Shaping a minibinder against a Streptomyces STAS domain protein

An aspartate, flanked in sequence by two isoleucines, places a negative charge on a largely nonpolar loop of a STAS domain-containing protein from Streptomyces. This protein is our target, and the site also takes in a second hydrophobic loop and a helix with basic residues near its start. The structures and binding outcomes described here all come from computation, with none measured by experiment.

Target sequence: MYLSNYHIADRLVIEVPEIIDIANTGQVAAGLEDLLRAPAANGVVIDLRAPIITVAGLQTLLSCQRTAREHGVTLSVAADRPMVRKAFRLTGVHRTIPVHSSLADALAAA

Starting binder, 89 residues: MIEELKEVKRGDKTYLIMLAYDPDQPKEGIYLTIYDGNKKRLLLIHIKNGKISEKGNISSKEKEEIIKVIEEEVGDVVKKYIDEVKKNS

Computed backbone of the complex, before any changes:
Amino acid sequence: MYLSNYHIADRLVIEVPEIIDIANTGQVAAGLEDLLRAPAANGVVIDLRAPIITVAGLQTLLSCQRTAREHGVTLSVAADRPMVRKAFRLTGVHRTIPVHSSLADALAAA
Amino acid sequence: MIEELKEVKRGDKTYLIMLAYDPDQPKEGIYLTIYDGNKKRLLLIHIKNGKISEKGNISSKEKEEIIKVIEEEVGDVVKKYIDEVKKNS
Repeated sequence: MYLSNYHIADRLVIEVPEIIDIANTGQVAAGLEDLLRAPAANGVVIDLRAPIITVAGLQTLLSCQRTAREHGVTLSVAADRPMVRKAFRLTGVHRTIPVHSSLADALAAA
Repeated sequence: MIEELKEVKRGDKTYLIMLAYDPDQPKEGIYLTIYDGNKKRLLLIHIKNGKISEKGNISSKEKEEIIKVIEEEVGDVVKKYIDEVKKNS
């Protein structure tokens, strides 16, 4: 799956506009992993724009974090919707993948 | 926050209904995602402030059928959430 992306300074921003769920986890994972292998950047921010994230979506992001770690790339998430951030907190995924309430905050934290 | 997935069979068709809502964040409303038996997304429904919005690339006839299935299978849960939001407003 193609995922829109762009650089800001020393980071690659990857846009994920759709809900990550049982229908698309494989395609989203493949798209993210392709970019994580050679981001041409010091770090990657995944910009989640959807109103919710499912358990399958969180598992996809954890797999991408393992790939990022293997390639020496930092990974963080921007999620502007409160239900998405709560899903990270309830599952503990926020302990593994930093999540921020905006793209600006995610970029500033680096 | 609550995420529930329910399998529903109607004749030779299978639907999967994913329900997501957060009673602590009532302003976000209720999200329903409906899939076919092969896990293809058919319809996304957002219910907020008594209004229903939906997104899907399906025929009007199939949409009507899916809405009827939703009302029958999760209508009580949706109504309970709406009543809880009204009680707290």

Each mutant is made from the best design so far and compared with it. The first changes binder D to N at position 24 and Y to H at position 35. D24 forms a salt bridge with target K86, while Y35, on the third strand, hydrogen bonds to target D21 and lies against D21, I22 and A23. Predicted affinity decreases sharply, and the binder cannot be placed reliably. Asparagine lacks the charge and histidine lacks the reach of tyrosine, so either could be responsible.

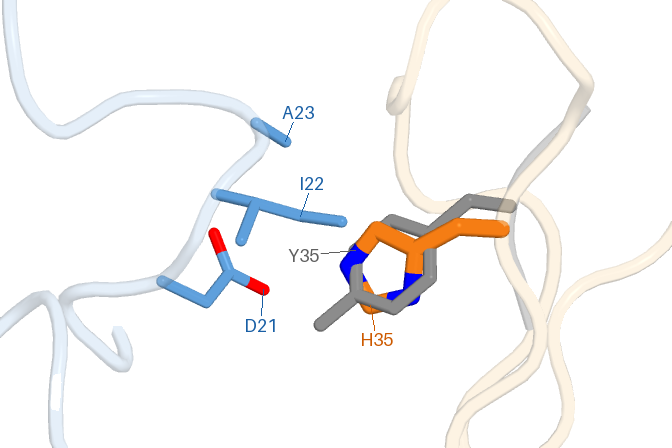
Y to H at position 35, overlaid on the earlier pose, with the old side chain gray, the new one orange and target D21, I22 and A23 blue. In every panel, a dashed line is a polar contact in that particular model; the text counts only contacts that most of the models share.

The next mutant changes E to L at position 3 and D to I at position 22. On the first strand, E3 touches target T54 and hydrogen bonds to the backbone of V55; loop residue D22 rests against target M83 and pairs with K86. The mutant is predicted to bind more weakly. L3 only grazes target I53, and binder I22 still touches M83 and K86 but forms no salt bridge. The added hydrocarbon apparently fails to repay the lost polar bonds.

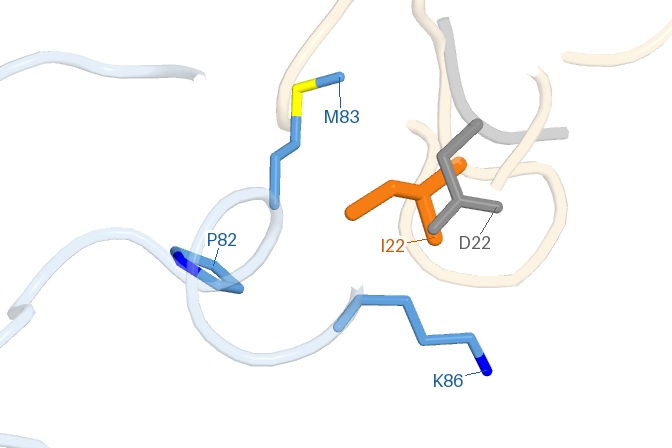
D to I at position 22, beside target P82, M83 and K86.

Now take E to I at position 28 with Y to V at position 31. E28, in a loop, pairs with target R81 and contacts P82 and M83. Y31, on the third strand, hydrogen bonds to the same arginine and covers target P51, I52 and M83. This is a far poorer predicted binder, with no dependable bound arrangement. One plausible cause is that neither replacement offers R81 a polar partner.

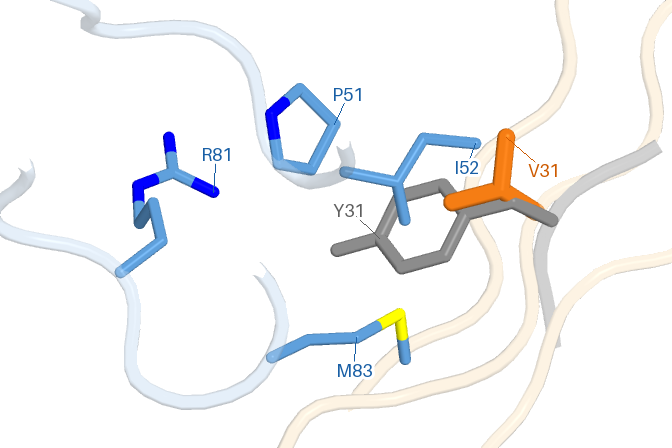
Y to V at position 31, with target P51, I52, R81 and M83.

Another mutant combines D to L at position 24, the partner of target K86, with Y to G at position 35, which faces target D21, I22 and A23. The modelled interface deteriorates severely, leaving the binder's position uncertain. Glycine removes the ring and may loosen the strand, though its effect cannot be separated from the loss of charge at position 24.

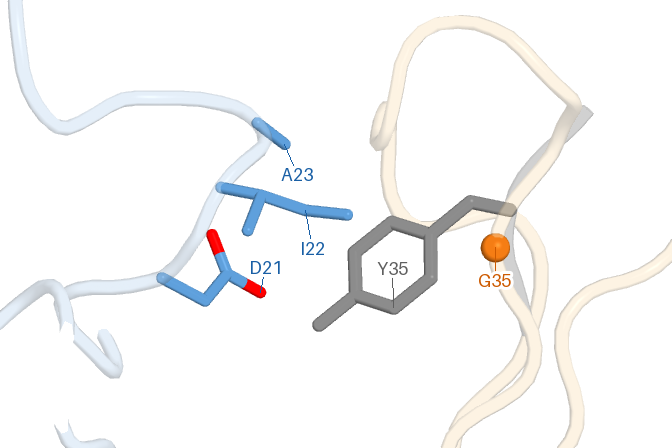
Y to G at position 35, overlaid on the earlier pose near target D21, I22 and A23.

Two loop mutations follow, K to F at position 39 and R to H at position 41. K39 leans on target I22. R41 forms salt bridges with target E18 and D21, hydrogen bonds to the backbone of I19 and touches A23. The mutant is predicted to bind far more weakly, and no trustworthy complex emerges. Removing positive charge beside an acidic stretch of the target is a likely explanation.

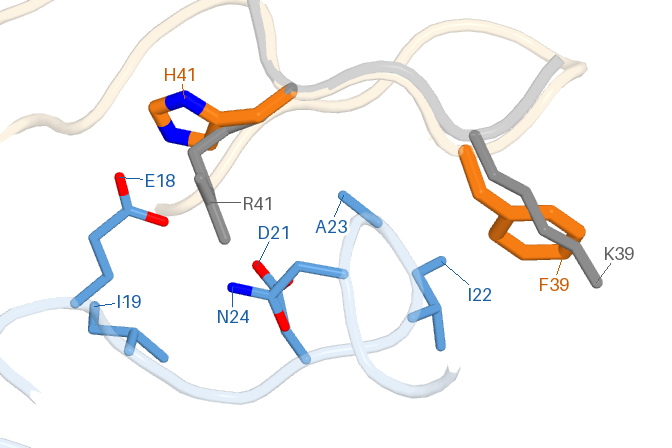
R to H at position 41 and K to F at position 39, overlaid on the earlier pose with target E18, I19, D21 and I22.

Consider next A to T at position 20 and V to E at position 77. A20, on the second strand, touches target I52, whereas V77 lies in the binder's helix without lasting target contact. Predicted affinity increases, and both mutations are carried forward. T20 still touches I52, E77 stays off the interface, and binder D22 loses its contact with target M83. These contacts do not explain the gain, which belongs to the pair.

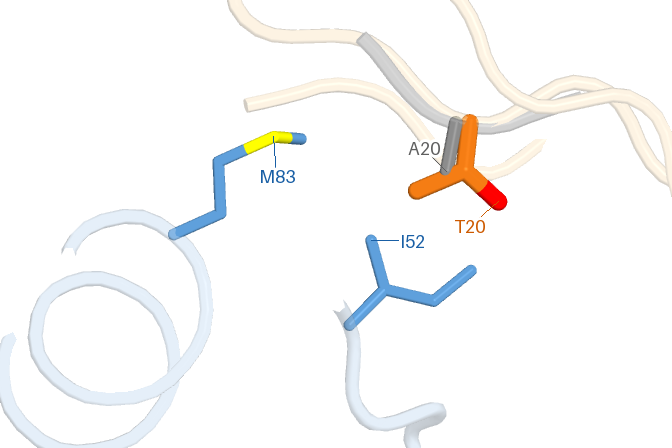
A to T at position 20, next to target I52 and M83.

On this background come Y to V at position 35 and R to Y at position 41, replacing residues that both bond to target D21 and touch A23. The result is a much poorer predicted binder whose placement is unresolved. Valine cannot hydrogen bond through its side chain and tyrosine has no positive charge, so D21 is probably left poorly partnered.

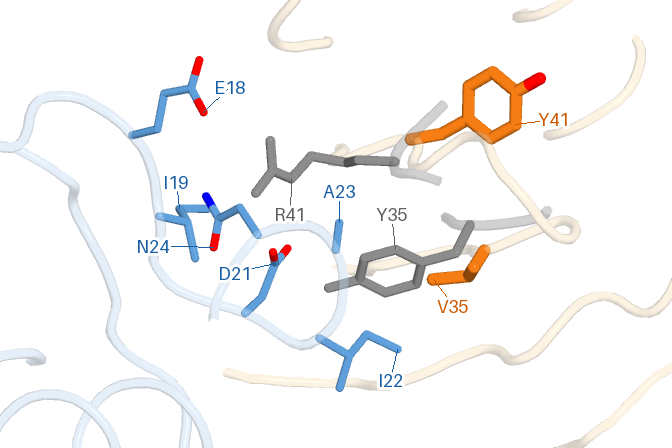
Y to V at position 35 and R to Y at position 41, overlaid on the earlier pose with target E18, I19, D21, I22 and A23.

A single mutation, R to I at position 41, alters only the residue that links target E18, D21 and the I19 backbone. Predicted affinity decreases steeply, and the new contacts cannot be read with confidence. Isoleucine could supply nonpolar contact with target A23, which suggests that the value of arginine lies mainly in its charged, hydrogen-bonding tip.

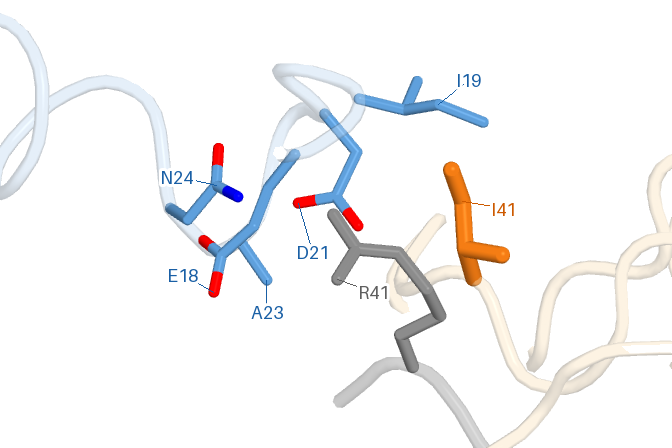
R to I at position 41, facing target E18, I19, D21 and A23.

The following mutant has M to E at position 1 and L to K at position 44. M1 lies against M83 and A87 of the target helix, and L44, on the fourth strand, meets target I19. The modelled interface deteriorates greatly, with no convincing docked structure. Both mutations put charge against nonpolar surface, where shedding water is probably costly.

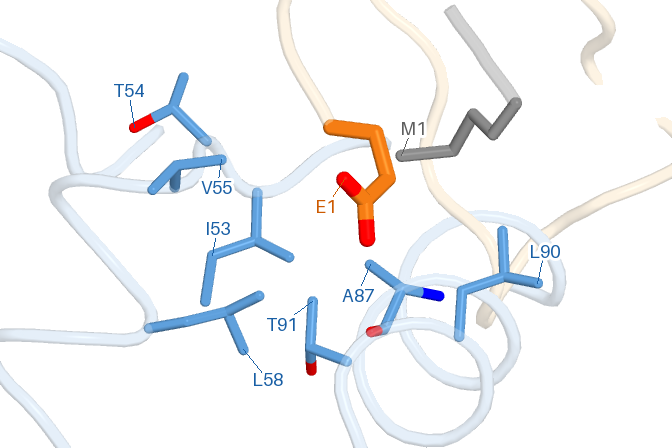
M to E at position 1, overlaid on the earlier pose near target V55, A87 and L90.

With R to K at position 41, a different base faces target E18, D21 and the I19 backbone. This mutant is predicted to bind more weakly, although the loss is smaller than with isoleucine. K41 retains the D21 salt bridge and the contact with target A23, but misses E18 and the backbone bond. Charge seems to do part of the job, while the broad guanidinium group of arginine can reach several acceptors at once.

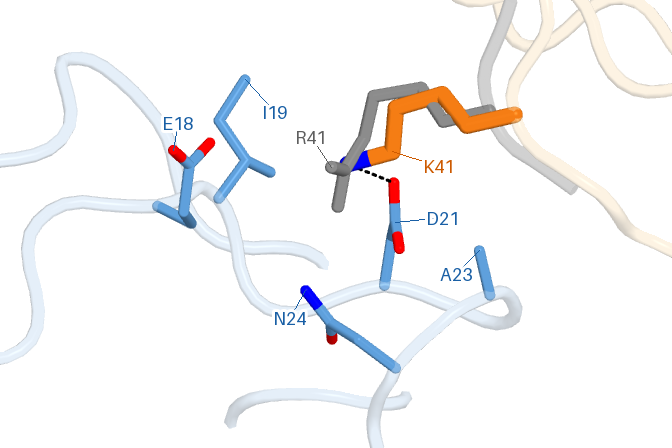
R to K at position 41, with target E18, I19, D21 and A23.

R to E at position 41 reverses the charge that pairs with target E18 and D21. A large decrease in predicted affinity follows, and the binder finds no well-defined position. Repulsion between the acids is the probable cause, consistent with lysine being the least harmful substitute tried here.

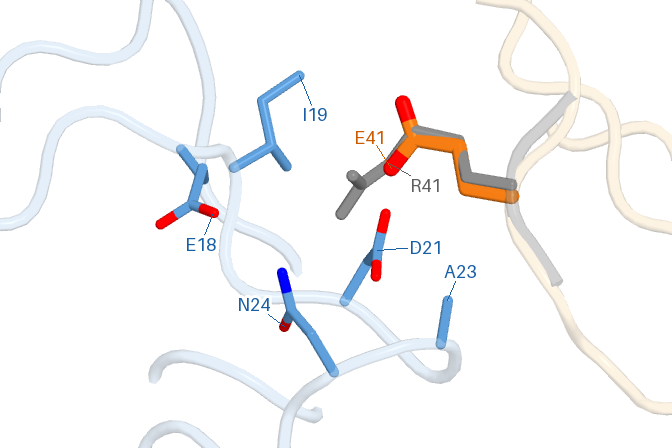
R to E at position 41, opposite target E18, I19 and D21.

Next come Q to L at position 25 and K to E at position 79. Q25 touches target P82 from a loop, and K79, in the binder's helix, has no persistent target partner. The modelled interface improves, making this the best design so far. L25 spreads across target P82, M83 and K86, although binder Y31 gives up its contact with M83; E79 stays out of contact. Leucine plausibly suits the proline, the methionine and the hydrocarbon stem of the lysine, but a contribution from E79 cannot be excluded.

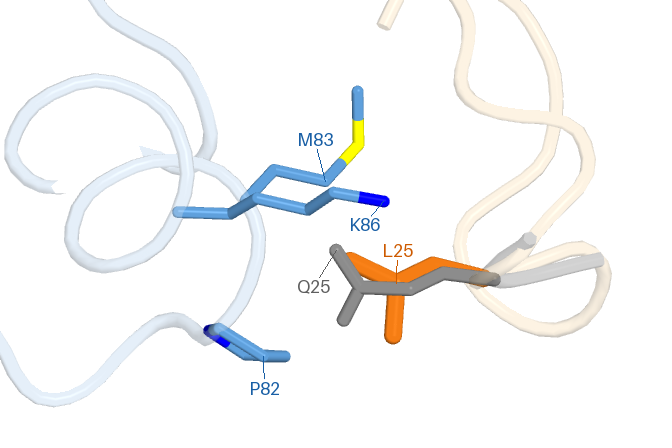
Q to L at position 25, beside target P82, M83 and K86.

E to D at position 3 and D to S at position 22 shorten two side chains. E3 now touches target T54 and V55 as well as bonding to the V55 backbone, and D22 pairs with target K86. The mutant is a poorer predicted binder. D3 keeps only the backbone bond, and S22 merely brushes M83 and K86. Binder M1 loses target M83, while D24 and Y31 gain contact with K86 and M83, respectively. Reduced reach and the missing salt bridge probably outweigh those gains.

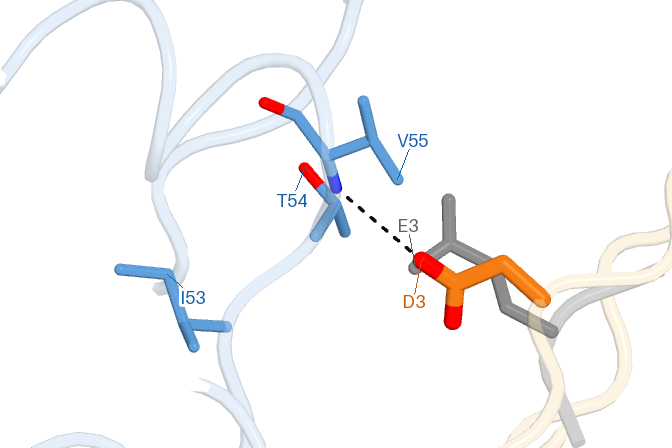
E to D at position 3, with target I53, T54 and V55.

Y to Q at position 35 exchanges the ring that lies on target D21, I22 and A23 for a flexible amide. Predicted affinity decreases greatly, and no reliable binding mode remains. Since glutamine can also donate a hydrogen bond, that ability alone appears insufficient without the flat, rigid ring.

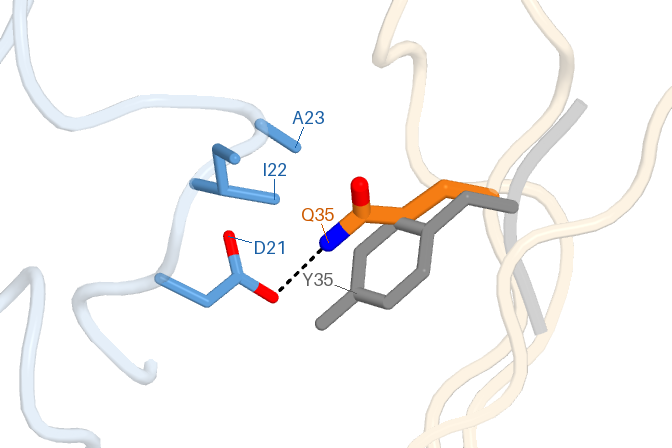
Y to Q at position 35, near target D21, I22 and A23.

Now consider L to Y at position 16 and E to L at position 54. L16, on the second strand, just reaches target I22, and E54, on the fifth, makes no sustained contact. The modelled interface deteriorates. Neither new residue engages the target; binder Y31 regains a hydrogen bond to target R81, while E3 loses its bond to the V55 backbone. The effect may be indirect, as the local contacts give no clear reason.

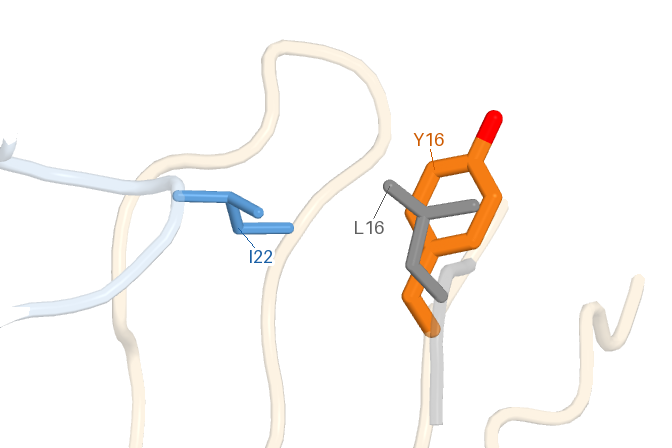
L to Y at position 16, with target I22.

M to R at position 1 and E to K at position 3 make the binder's amino terminus more basic. M1 contacts target M83 and A87, and E3 holds T54 and V55. The mutant is predicted to bind more weakly. R1 only skims target L90, K3 has no stable partner, and binder L25 loses target K86. Lysine cannot accept a backbone hydrogen bond as glutamate can, and arginine probably fits the nonpolar patch less well than methionine.

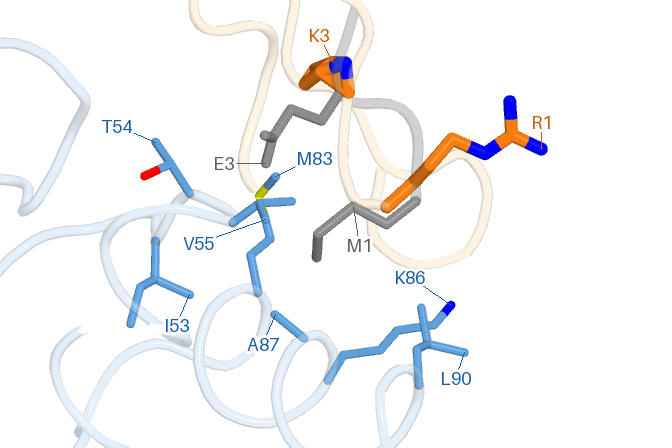
M to R at position 1 and E to K at position 3, with target T54, V55, M83, A87 and L90.

Y to W at position 35 offers a larger ring where tyrosine meets target D21, I22 and A23. It gives a far poorer predicted binder. W35 still hydrogen bonds to D21 and touches D21 and I22, but no longer A23. Elsewhere, binder E3 loses target T54 and the V55 backbone bond, and L25 loses K86, although Y31 bonds to R81. The bulkier ring may shift the whole binder; together with the other substitutions, this points to a close fit for tyrosine.

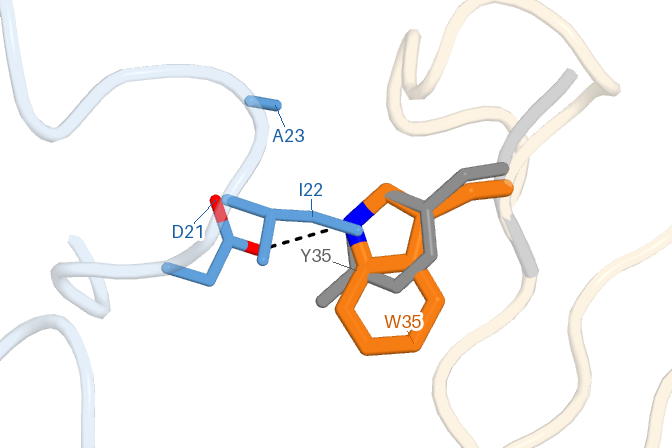
Y to W at position 35, beside target D21, I22 and A23.

T to I at position 33 changes a third-strand residue that has only glancing contact with target D21. The mutant is predicted to bind more tightly and is kept. I33 settles against target I19, though binder L25 loses contact with K86. Isoleucine preserves the branched shape that strands favor, and probably helps by covering more of I19.

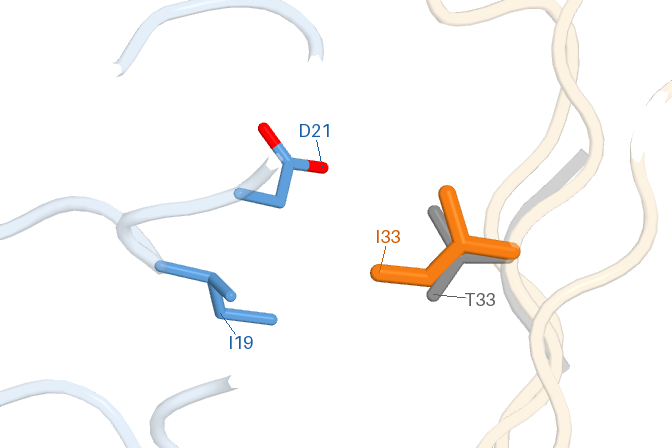
T to I at position 33, with target I19 and D21.

I to A at position 33 trims the side chain on target I19 to a methyl group. Predicted affinity decreases. A33 makes no consistent contact, supporting the inference that this position benefits from a nonpolar side chain long enough to reach I19.

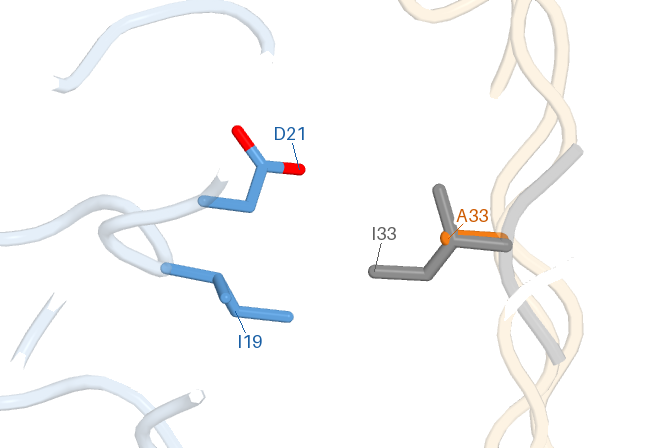
I to A at position 33, with target I19 and D21.

The best design overall therefore carries A to T at position 20, Q to L at position 25, T to I at position 33, V to E at position 77 and K to E at position 79. It is a far better predicted binder than the starting design, and its interface is modelled with confidence.

Final binder: MIEELKEVKRGDKTYLIMLTYDPDLPKEGIYLIIYDGNKKRLLLIHIKNGKISEKGNISSKEKEEIIKVIEEEVGDEVEKYIDEVKKNS

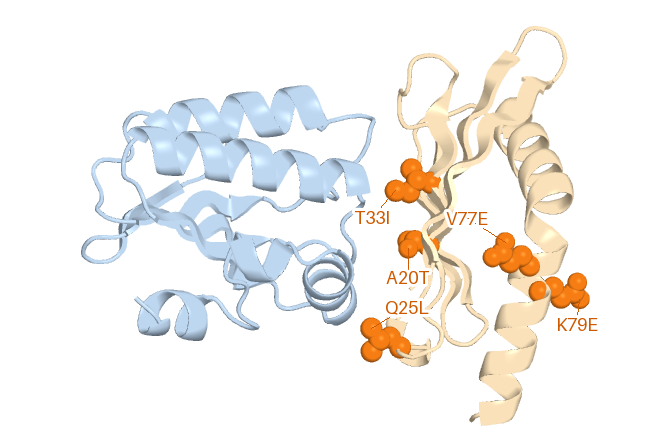
The final complex, with the target pale blue, the binder pale orange and the side chains that differ from the start as orange spheres.

The predictions favor a binder that meets target D21 with tyrosine at position 35 and arginine at position 41. The tyrosine also covers target I22 and A23, and the arginine bonds to the I19 backbone; its earlier bridge to E18 is absent from the final model. Around this pair, the favored design matches nonpolar surface with nonpolar side chains: binder I33 and L44 on target I19, L25 on P82 and M83, and M1 on M83 and A87. Binder T20 and Y31 cover target I52.

The predictions also favor retaining the binder's acids, with E3 at the backbone of target V55, D22 and D24 at K86, and E28 at R81. Evidence is most direct for positions 33, 35 and 41, since the others change only in pairs. To preserve predicted affinity, avoid replacing Y35 or R41 even with similar residues, shrinking position 33, shortening or neutralizing the interface acids, or placing charge against the target's nonpolar patches.